Q: A histidine on a helix of the target, a DUF1266 domain-containing protein from Fontibacillus, lies against two neighbouring residues of a 63-residue minibinder. What surrounds it?

Target sequence: MLGVRLHQTAFYESMTSTLFKVAPVQLERLGSYQNISTCSKSTLTSWLLVRGVTDSISFNRKLKWLLYEGHRAEFAALAQILSTMSEAGRKQYINSLAEQDKQKNKLICVDQFMNILTPASIAAFDFAQLTALYKIGSRMRLTGRKEARSFSLEAAQIAQSKYNSWHEYYSACIAGSYFESPPADLSSLKPRYVQKLLEATRVHPPIQWDRKLK

Starting binder: SAKKEFIKLLVKAYAQYLKEEGKKLNFEEFKEYIKDLLRKFGFNPKDFSDEFFREAYEEWLKL

Backbone model:
Amino acid sequence: MLGVRLHQTAFYESMTSTLFKVAPVQLERLGSYQNISTCSKSTLTSWLLVRGVTDSISFNRKLKWLLYEGHRAEFAALAQILSTMSEAGRKQYINSLAEQDKQKNKLICVDQFMNILTPASIAAFDFAQLTALYKIGSRMRLTGRKEARSFSLEAAQIAQSKYNSWHEYYSACIAGSYFESPPADLSSLKPRYVQKLLEATRVHPPIQWDRKLK
Amino acid sequence: SAKKEFIKLLVKAYAQYLKEEGKKLNFEEFKEYIKDLLRKFGFNPKDFSDEFFREAYEEWLKL
């Protein structure tokens, strides 16, 4: 039996599945979207603390940041800088930065991804985290269930408007995870990304991307 | 272009995967697998010539 809430829940689970299964980022520790309901509260508290979330005020601040700004805003700012340069100019600029410069690794990621991704960029990474954060916050009583459902639906509908398929969404989510946590050996970035995209082809969401959720 | 070089890497990796799965494909069957991959990730198969698919197929046969 598939009611409106079951379709919505299946969609949210599918939105986060990349972070649990293929992305190189910290949601893997939670195991699954469904596991958020059953894992220890200490595990969830640790996940929230890493993200600066300790109470309802910091929770709401993080939510607003993911919804209105997110990692995609930093990505876009760096992409705009690089887009003013020729290909040779981008290489020269990035090479001029010190090896320990924390922006250097992010700039290498942006340079490689900005011309592959759709105009929605890495927004999928922000929306996947937002969807997981709402479920965690609801369980930890940092937000109400009605509010969590409303914001999860909004994030899902925005994602549907910005991407055309699950795998387009997943490719952006994986790119965002590399942007946040670049590998130590950046010469391996492209082969690693390709490998993750191949793994994503085996993710079979039970709900179609263009399913109307309301 | 960086986009085309990326797509070549993706197609080569997927072709290797198809070989490891034991697929035995003629050219038209192989081309459809590659077109499906391209569509999944938001690329338009019409942007790629038959020469692109033929080259990928010939490399796949050598694996």

A: All structures and binding outcomes here are computed, not measured. The histidine is His167, touched by Lys40 and Phe41 from the binder's second helix. Phe41 also meets the target's Ser171, Leu197 and Thr201. On the binder's first helix, Phe6 rests against the target's Ile116, Tyr193, Val194 and Leu197. Farther along, the binder's Leu9 meets Lys190, Leu10 meets Leu197, Ala13 and Tyr14 meet Leu198, and Tyr17 meets Arg202. Residues numbered above 63 always belong to the target.

Q: How does the candidate F6L+L10W compare with the start?

A: It is a large predicted loss, with no reliable placement on the target. Both first-helix residues normally touch Leu197. Leucine may underfill the hydrophobic space around Phe6, while tryptophan may crowd the space around Leu10.

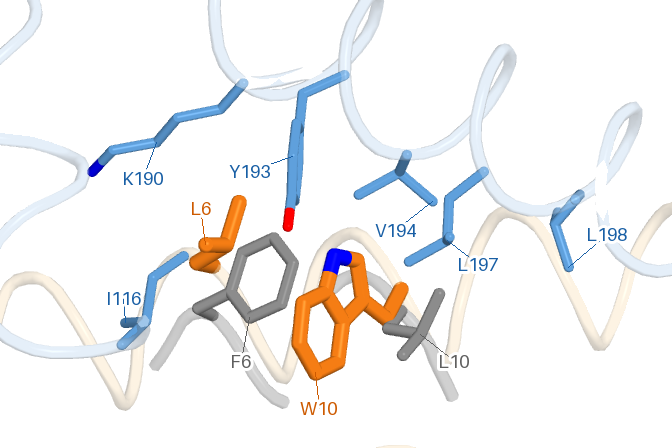
F6L+L10W near Ile116, Tyr193 and Leu197, with old side chains gray, new ones orange and target residues blue. In every panel, a dashed line is a polar contact in that particular model; the text goes by what most predictions agree on, which may be fewer bonds.

Q: What about L9F+F41Y?

A: Predicted affinity decreases sharply, and the binding arrangement becomes uncertain. A ring replaces the leucine beside Lys190, and Phe41 acquires a hydroxyl among His167, Ser171, Leu197 and Thr201. Burying a hydroxyl without a partner is costly, though either swap could be responsible.

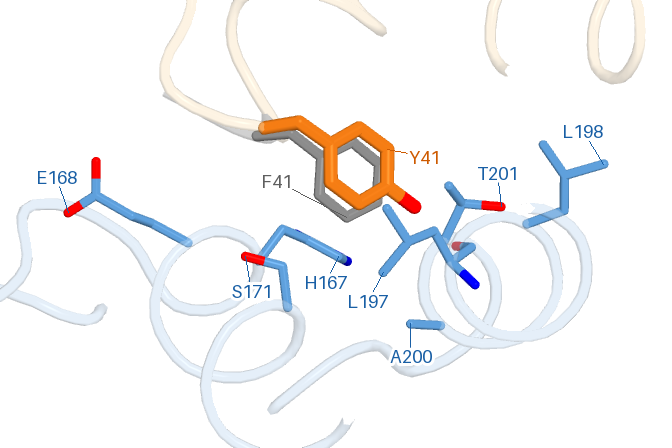
F41Y laid onto the earlier pose, beside His167, Ser171, Leu197 and Thr201.

Q: And L9E+K46E?

A: This is a predicted gain, and it becomes the current lead. Where Leu9 rested against Lys190, Glu9 only brushes Lys190 and Val194. Loop position 46 has no lasting target contact before or after, while the binder's Lys3 gains contact with Ile116. Extra negative charge may suit the nearby lysine, but no salt bridge appears, and the contacts leave the gain largely unexplained.

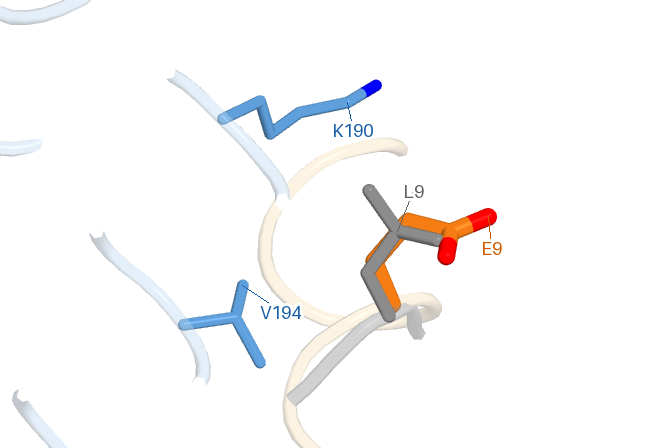
L9E beside Lys190 and Val194.

Q: What does Y14E+K40Q do to that lead?

A: The predicted effect is strongly negative. Glu14 trades tyrosine's contact with Leu198 for a salt bridge to Arg202. Gln40 still touches His167 and hydrogen-bonds to it, but the backbone hydrogen bonds to Ser165 and Glu168 disappear. Glu9 settles against Lys190, Pro191 and Val194, while Phe6 loses Lys190, Leu10 loses Leu197 and Ala13 loses Leu198. The new polar bonds apparently cannot repay the lost packing and backbone bonds.

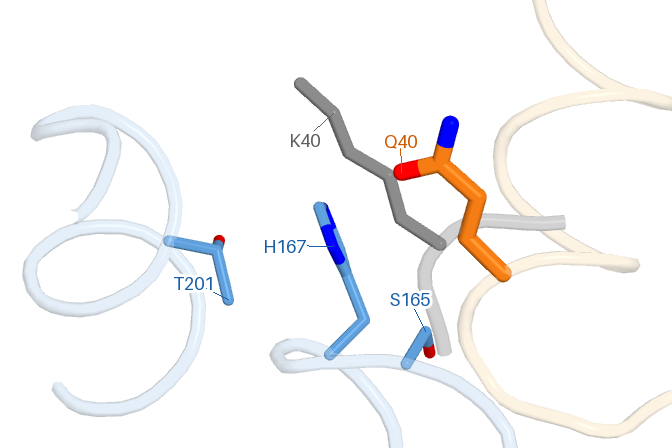
K40Q with Ser165, His167 and Thr201.

Q: How does Y17D+K40L fare?

A: It is predicted to bind much worse, and the binder shifts position. Asp17 forms a salt bridge with Arg202, which tyrosine simply leaned on. Leu40 touches His167 and Thr201, but the backbone bonds to Ser165 and Glu168 are gone. Those bonds may help hold the second helix in place.

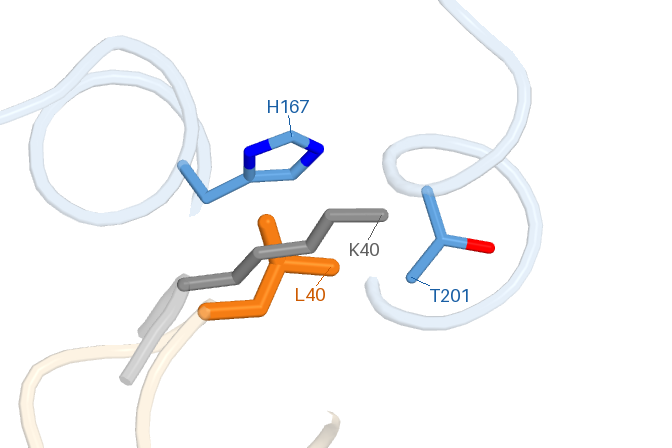
K40L beside His167 and Thr201.

Q: What happens with K3E+F43L?

A: A large predicted loss follows, with no dependable model of the complex. Lys3 and the loop residue Phe43 both touch Ile116 in the current lead. Shortening both side chains may leave that hydrophobic residue poorly covered.

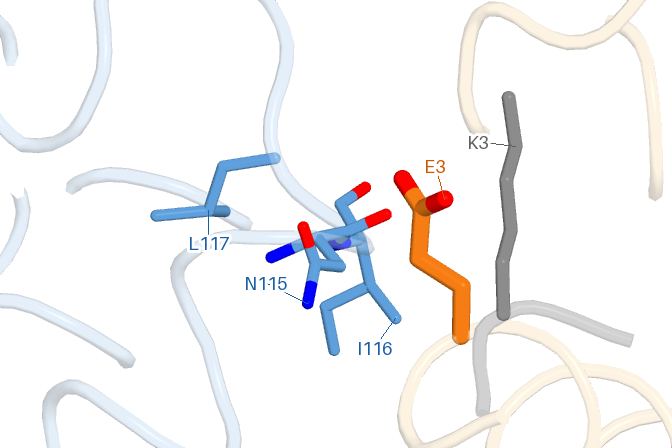
K3E laid onto the earlier pose, near Asn115, Ile116 and Leu117.

Q: And F6K+K40F?

A: The candidate is far inferior by the score, and its position is unresolved. Lysine brings a charge to Phe6's mostly hydrophobic surroundings, close to the target's positive Lys190. Phenylalanine adds bulk where Lys40 meets His167 and its backbone bonds to Ser165 and Glu168. Either could disrupt the fit.

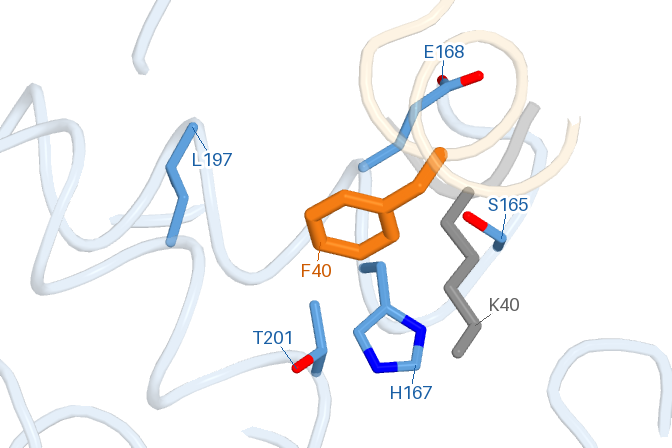
K40F laid onto the earlier pose, near Ser165, His167 and Glu168.

Q: Where does K3E+E9F land?

A: Predicted affinity decreases steeply. Glu3 lacks lysine's steady contact with Ile116, while Phe9 presses against Ile116, Lys190 and Tyr193. The binder moves: Ala13 gains Val194, but Phe6 loses Lys190, Tyr193 and Val194. The new ring seems to compete with Phe6 for the same surface, so more contact at one position need not improve the whole.

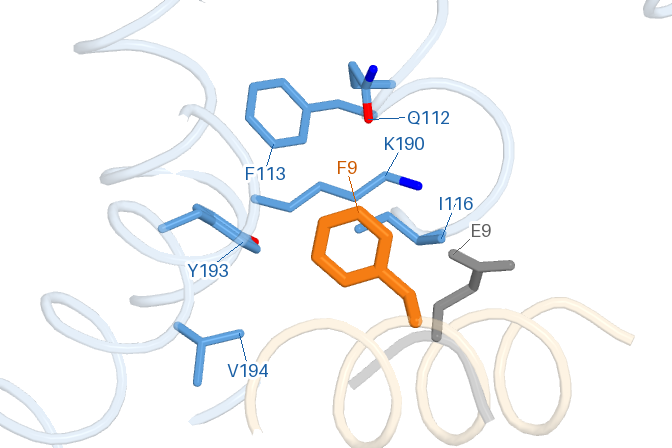
E9F near Ile116, Lys190 and Tyr193, with the old binder laid onto the new pose.

Q: What comes of F6M+F41Y?

A: The predicted effect is heavily negative, and no clear binding mode emerges. These two phenylalanines flank Leu197. Methionine stays hydrophobic but lacks the flat, rigid ring, and tyrosine again brings a hydroxyl to the site by His167. Similar chemistry may be insufficient where shape matters.

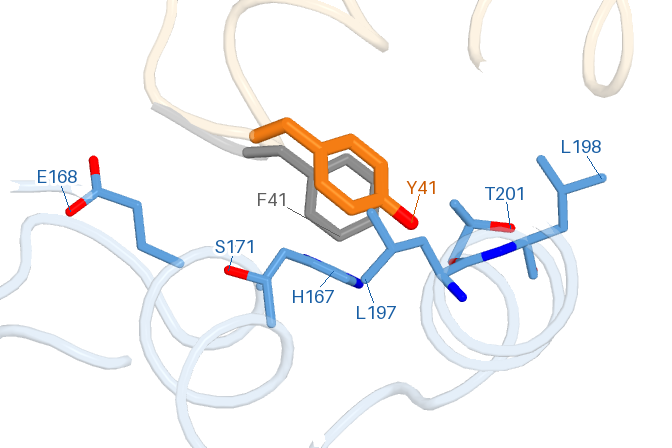
F41Y laid onto the earlier pose, among His167, Ser171, Leu197 and Thr201.

Q: How about K3I+E9R?

A: This pair is predicted to bind far worse, with no trustworthy placement. Isoleucine replaces the long, flexible lysine next to Ile116. Arginine reverses the charge at position 9, where repulsion from Lys190 is a plausible cost.

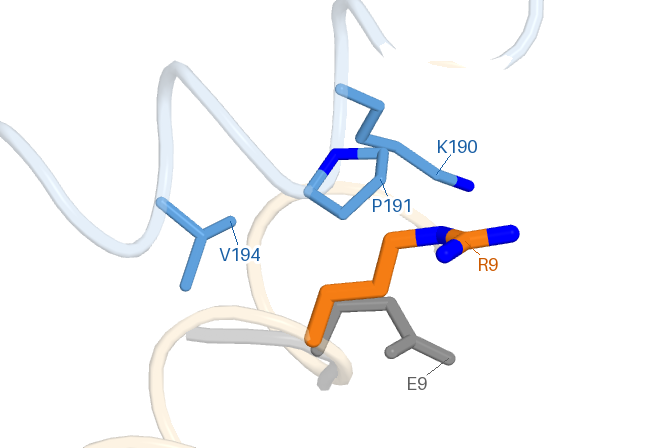
E9R laid onto the earlier pose, near Lys190, Pro191 and Val194.

Q: And L10I+F41Q?

A: It brings a large predicted loss and leaves the binder's position in doubt. Both original residues touch Leu197. Isoleucine branches closer to the backbone and suits a helix less well than leucine, while glutamine replaces a broad aromatic surface with a polar amide.

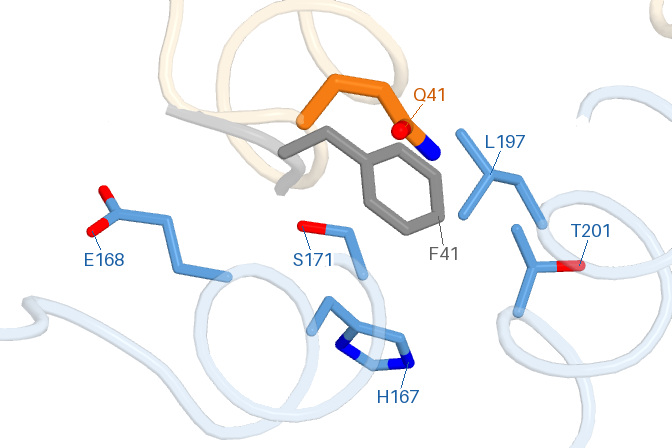
F41Q laid onto the earlier pose, near His167, Ser171, Leu197 and Thr201.

Q: What does Y17E+F48I do?

A: Predicted affinity increases, making this the current lead, with L9E+K46E retained. Glu17 turns tyrosine's contact with Arg202 into a salt bridge. Loop position 48 stays out of steady contact with the target. Glu9 sits more firmly against Lys190, and Ala13 loses its packing with Leu198. The salt bridge is a likely contributor, though F48I could act through the binder's fold. Asp17 also made this bridge, so its candidate may have suffered from K40L or from aspartate's shorter reach.

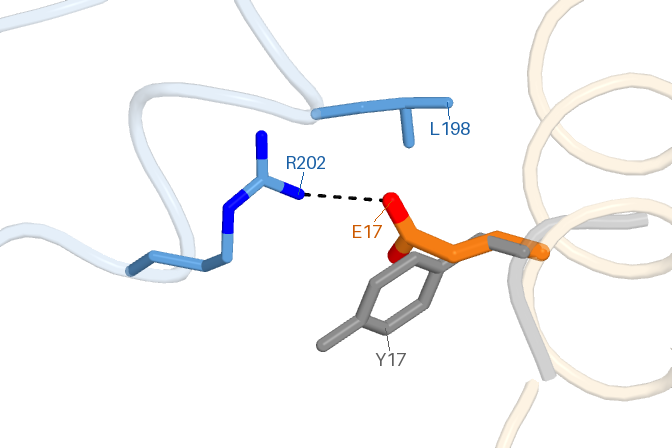
Y17E beside Leu198 and Arg202.

Q: How does F6Y+G42L compare with this lead?

A: It is much inferior by the score and cannot be placed with confidence. Tyrosine adds a hydroxyl to Phe6's largely nonpolar site. The binder's Gly42 grazes Thr118 and Glu168, and leucine there may crowd the target or strain a loop that relies on glycine's flexibility.

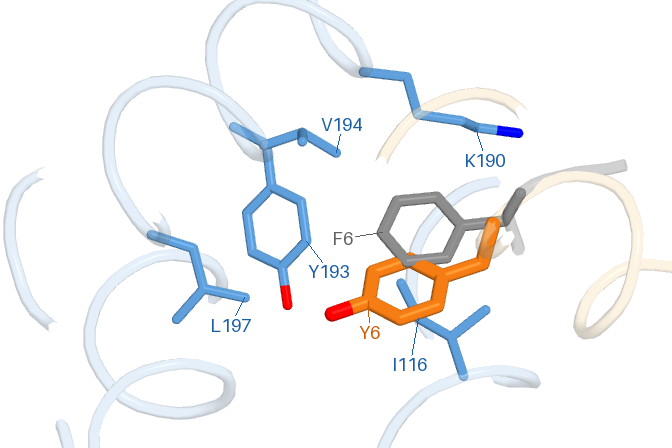
F6Y among Ile116, Lys190, Tyr193, Val194 and Leu197.

Q: What about F6S+A13L?

A: The predicted loss is large, and the complex is poorly defined. Serine removes the ring that spans Ile116, Lys190, Tyr193, Val194 and Leu197. Ala13 only skims Val194, Gln195 and Leu198, but that does not guarantee room for leucine.

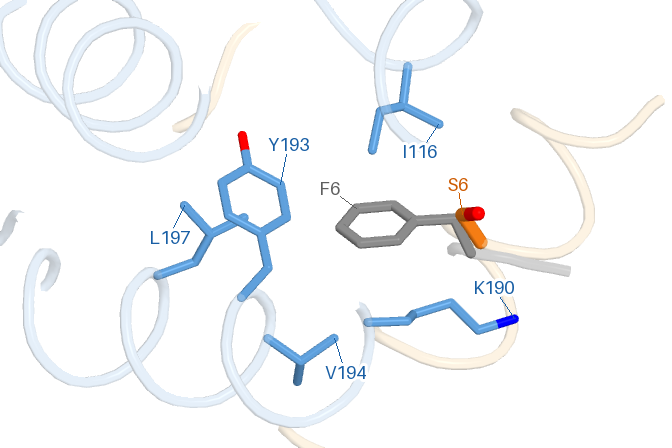
F6S laid onto the earlier pose, near Ile116, Tyr193, Val194 and Leu197.

Q: And K40R+F43L?

A: The candidate is predicted to bind worse, though not drastically. Arg40 keeps lysine's contact with His167 and both backbone bonds, to Ser165 and Glu168. Leu43 touches Ile116, as phenylalanine does. With the same partners throughout, the contacts do not explain the decline.

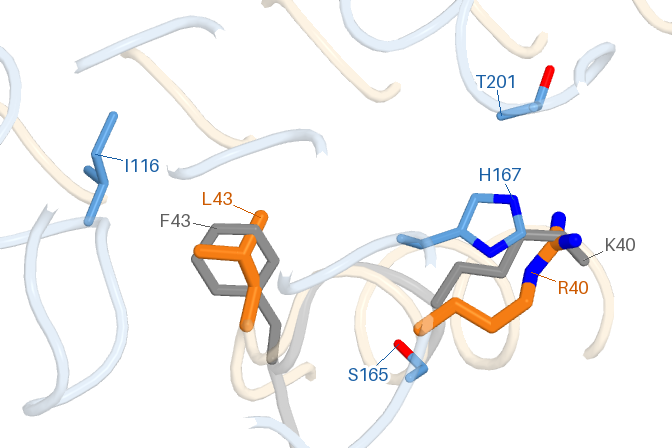
K40R+F43L with Ile116, Ser165, His167 and Thr201.

Q: How does A13L+F41Y turn out?

A: Predicted affinity decreases greatly, and no convincing arrangement appears. Leucine enlarges the small residue facing Val194, Gln195 and Leu198, and tyrosine lengthens the ring by His167. Both swaps have now fared badly with different partners, which casts suspicion on each without isolating either.

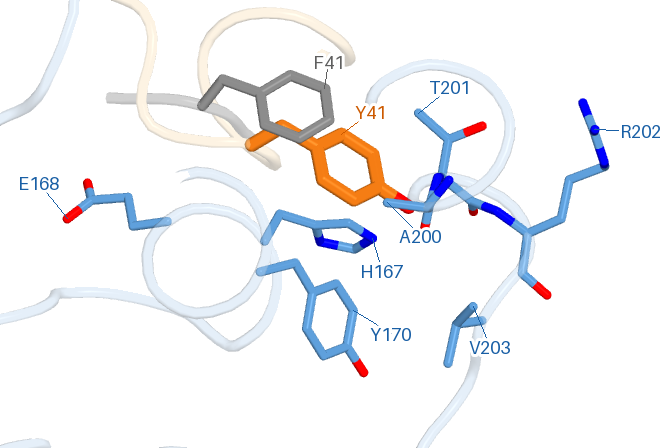
F41Y laid onto the earlier pose, near His167, Glu168 and Thr201.

Q: What happens with K3E+L10F?

A: The predicted effect is strongly negative, with the binder's placement uncertain. In this lead Lys3 only grazes Asn115 and Ile116, so it has little direct contact to lose, although its charge may matter. Phenylalanine may fit against Leu197 less well than Leu10 does.

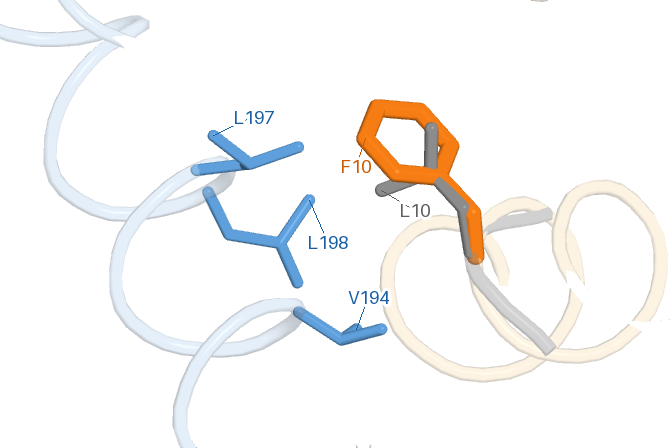
L10F laid onto the earlier pose, beside Val194, Leu197 and Leu198.

Q: And A2L+Y14L?

A: It is predicted to bind far worse, and the model settles on no reliable position. Ala2 lightly touches Glu87 and Ile116, where leucine may be too bulky. Leucine at position 14 stays hydrophobic but may cover Leu198 less well than the tyrosine ring.

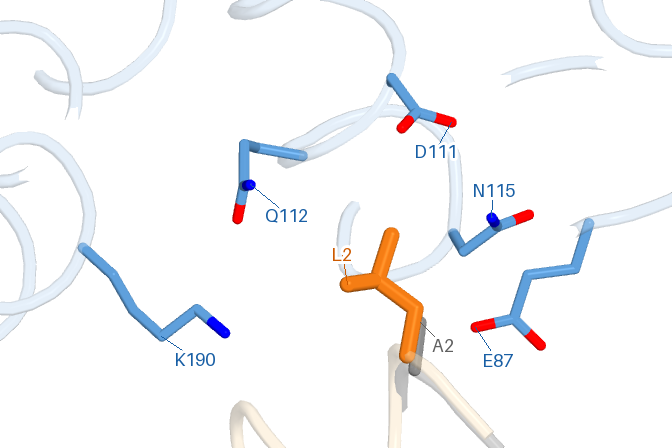
A2L near Glu87, Asn115 and Lys190.

Q: Which design comes out best overall?

A: The one carrying L9E+Y17E+K46E+F48I. It is far superior to the start by the score, and its interface is modelled with confidence.

Final binder: SAKKEFIKELVKAYAQELKEEGKKLNFEEFKEYIKDLLRKFGFNPEDISDEFFREAYEEWLKL

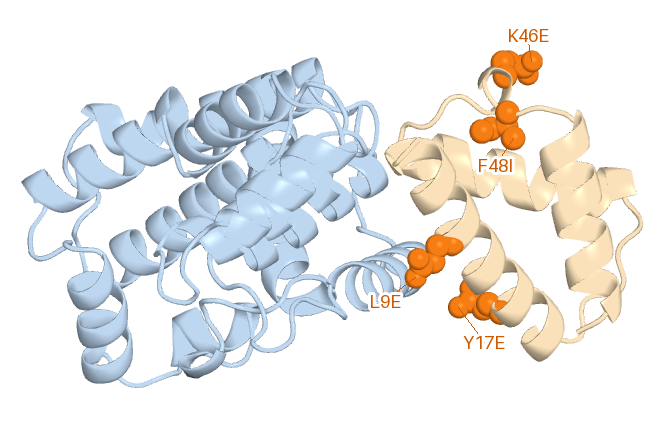
The whole final complex, with the target pale blue, the binder pale orange and side chains that differ from the start as orange spheres.

Q: What does this target want from a binder?

A: The predictions favor a preserved hydrophobic centre with acidic residues at its edge, although the paired swaps make each position's role an inference. Phenylalanine is favored at binder position 6, against Ile116, Lys190, Tyr193, Val194 and Leu197, and at position 41, against His167, Ser171, Leu197 and Thr201. Leu10 on Leu197, Tyr14 on Leu198 and Phe43 on Ile116 complete the packing. Lys40 lies against His167 while its backbone bonds to Ser165 and Glu168. At the edge, the favored design has Glu17 bridging to Arg202 and Glu9 against Lys190 and Val194.

The predictions argue against replacing either central phenylalanine, even with tyrosine, against reshaping Leu10, and against adding bulk at Ala2, Ala13 or Gly42. They also disfavor replacing Lys3, or putting a ring or positive charge at position 9. A new salt bridge looks worthwhile only when the central packing and backbone hydrogen bonds survive.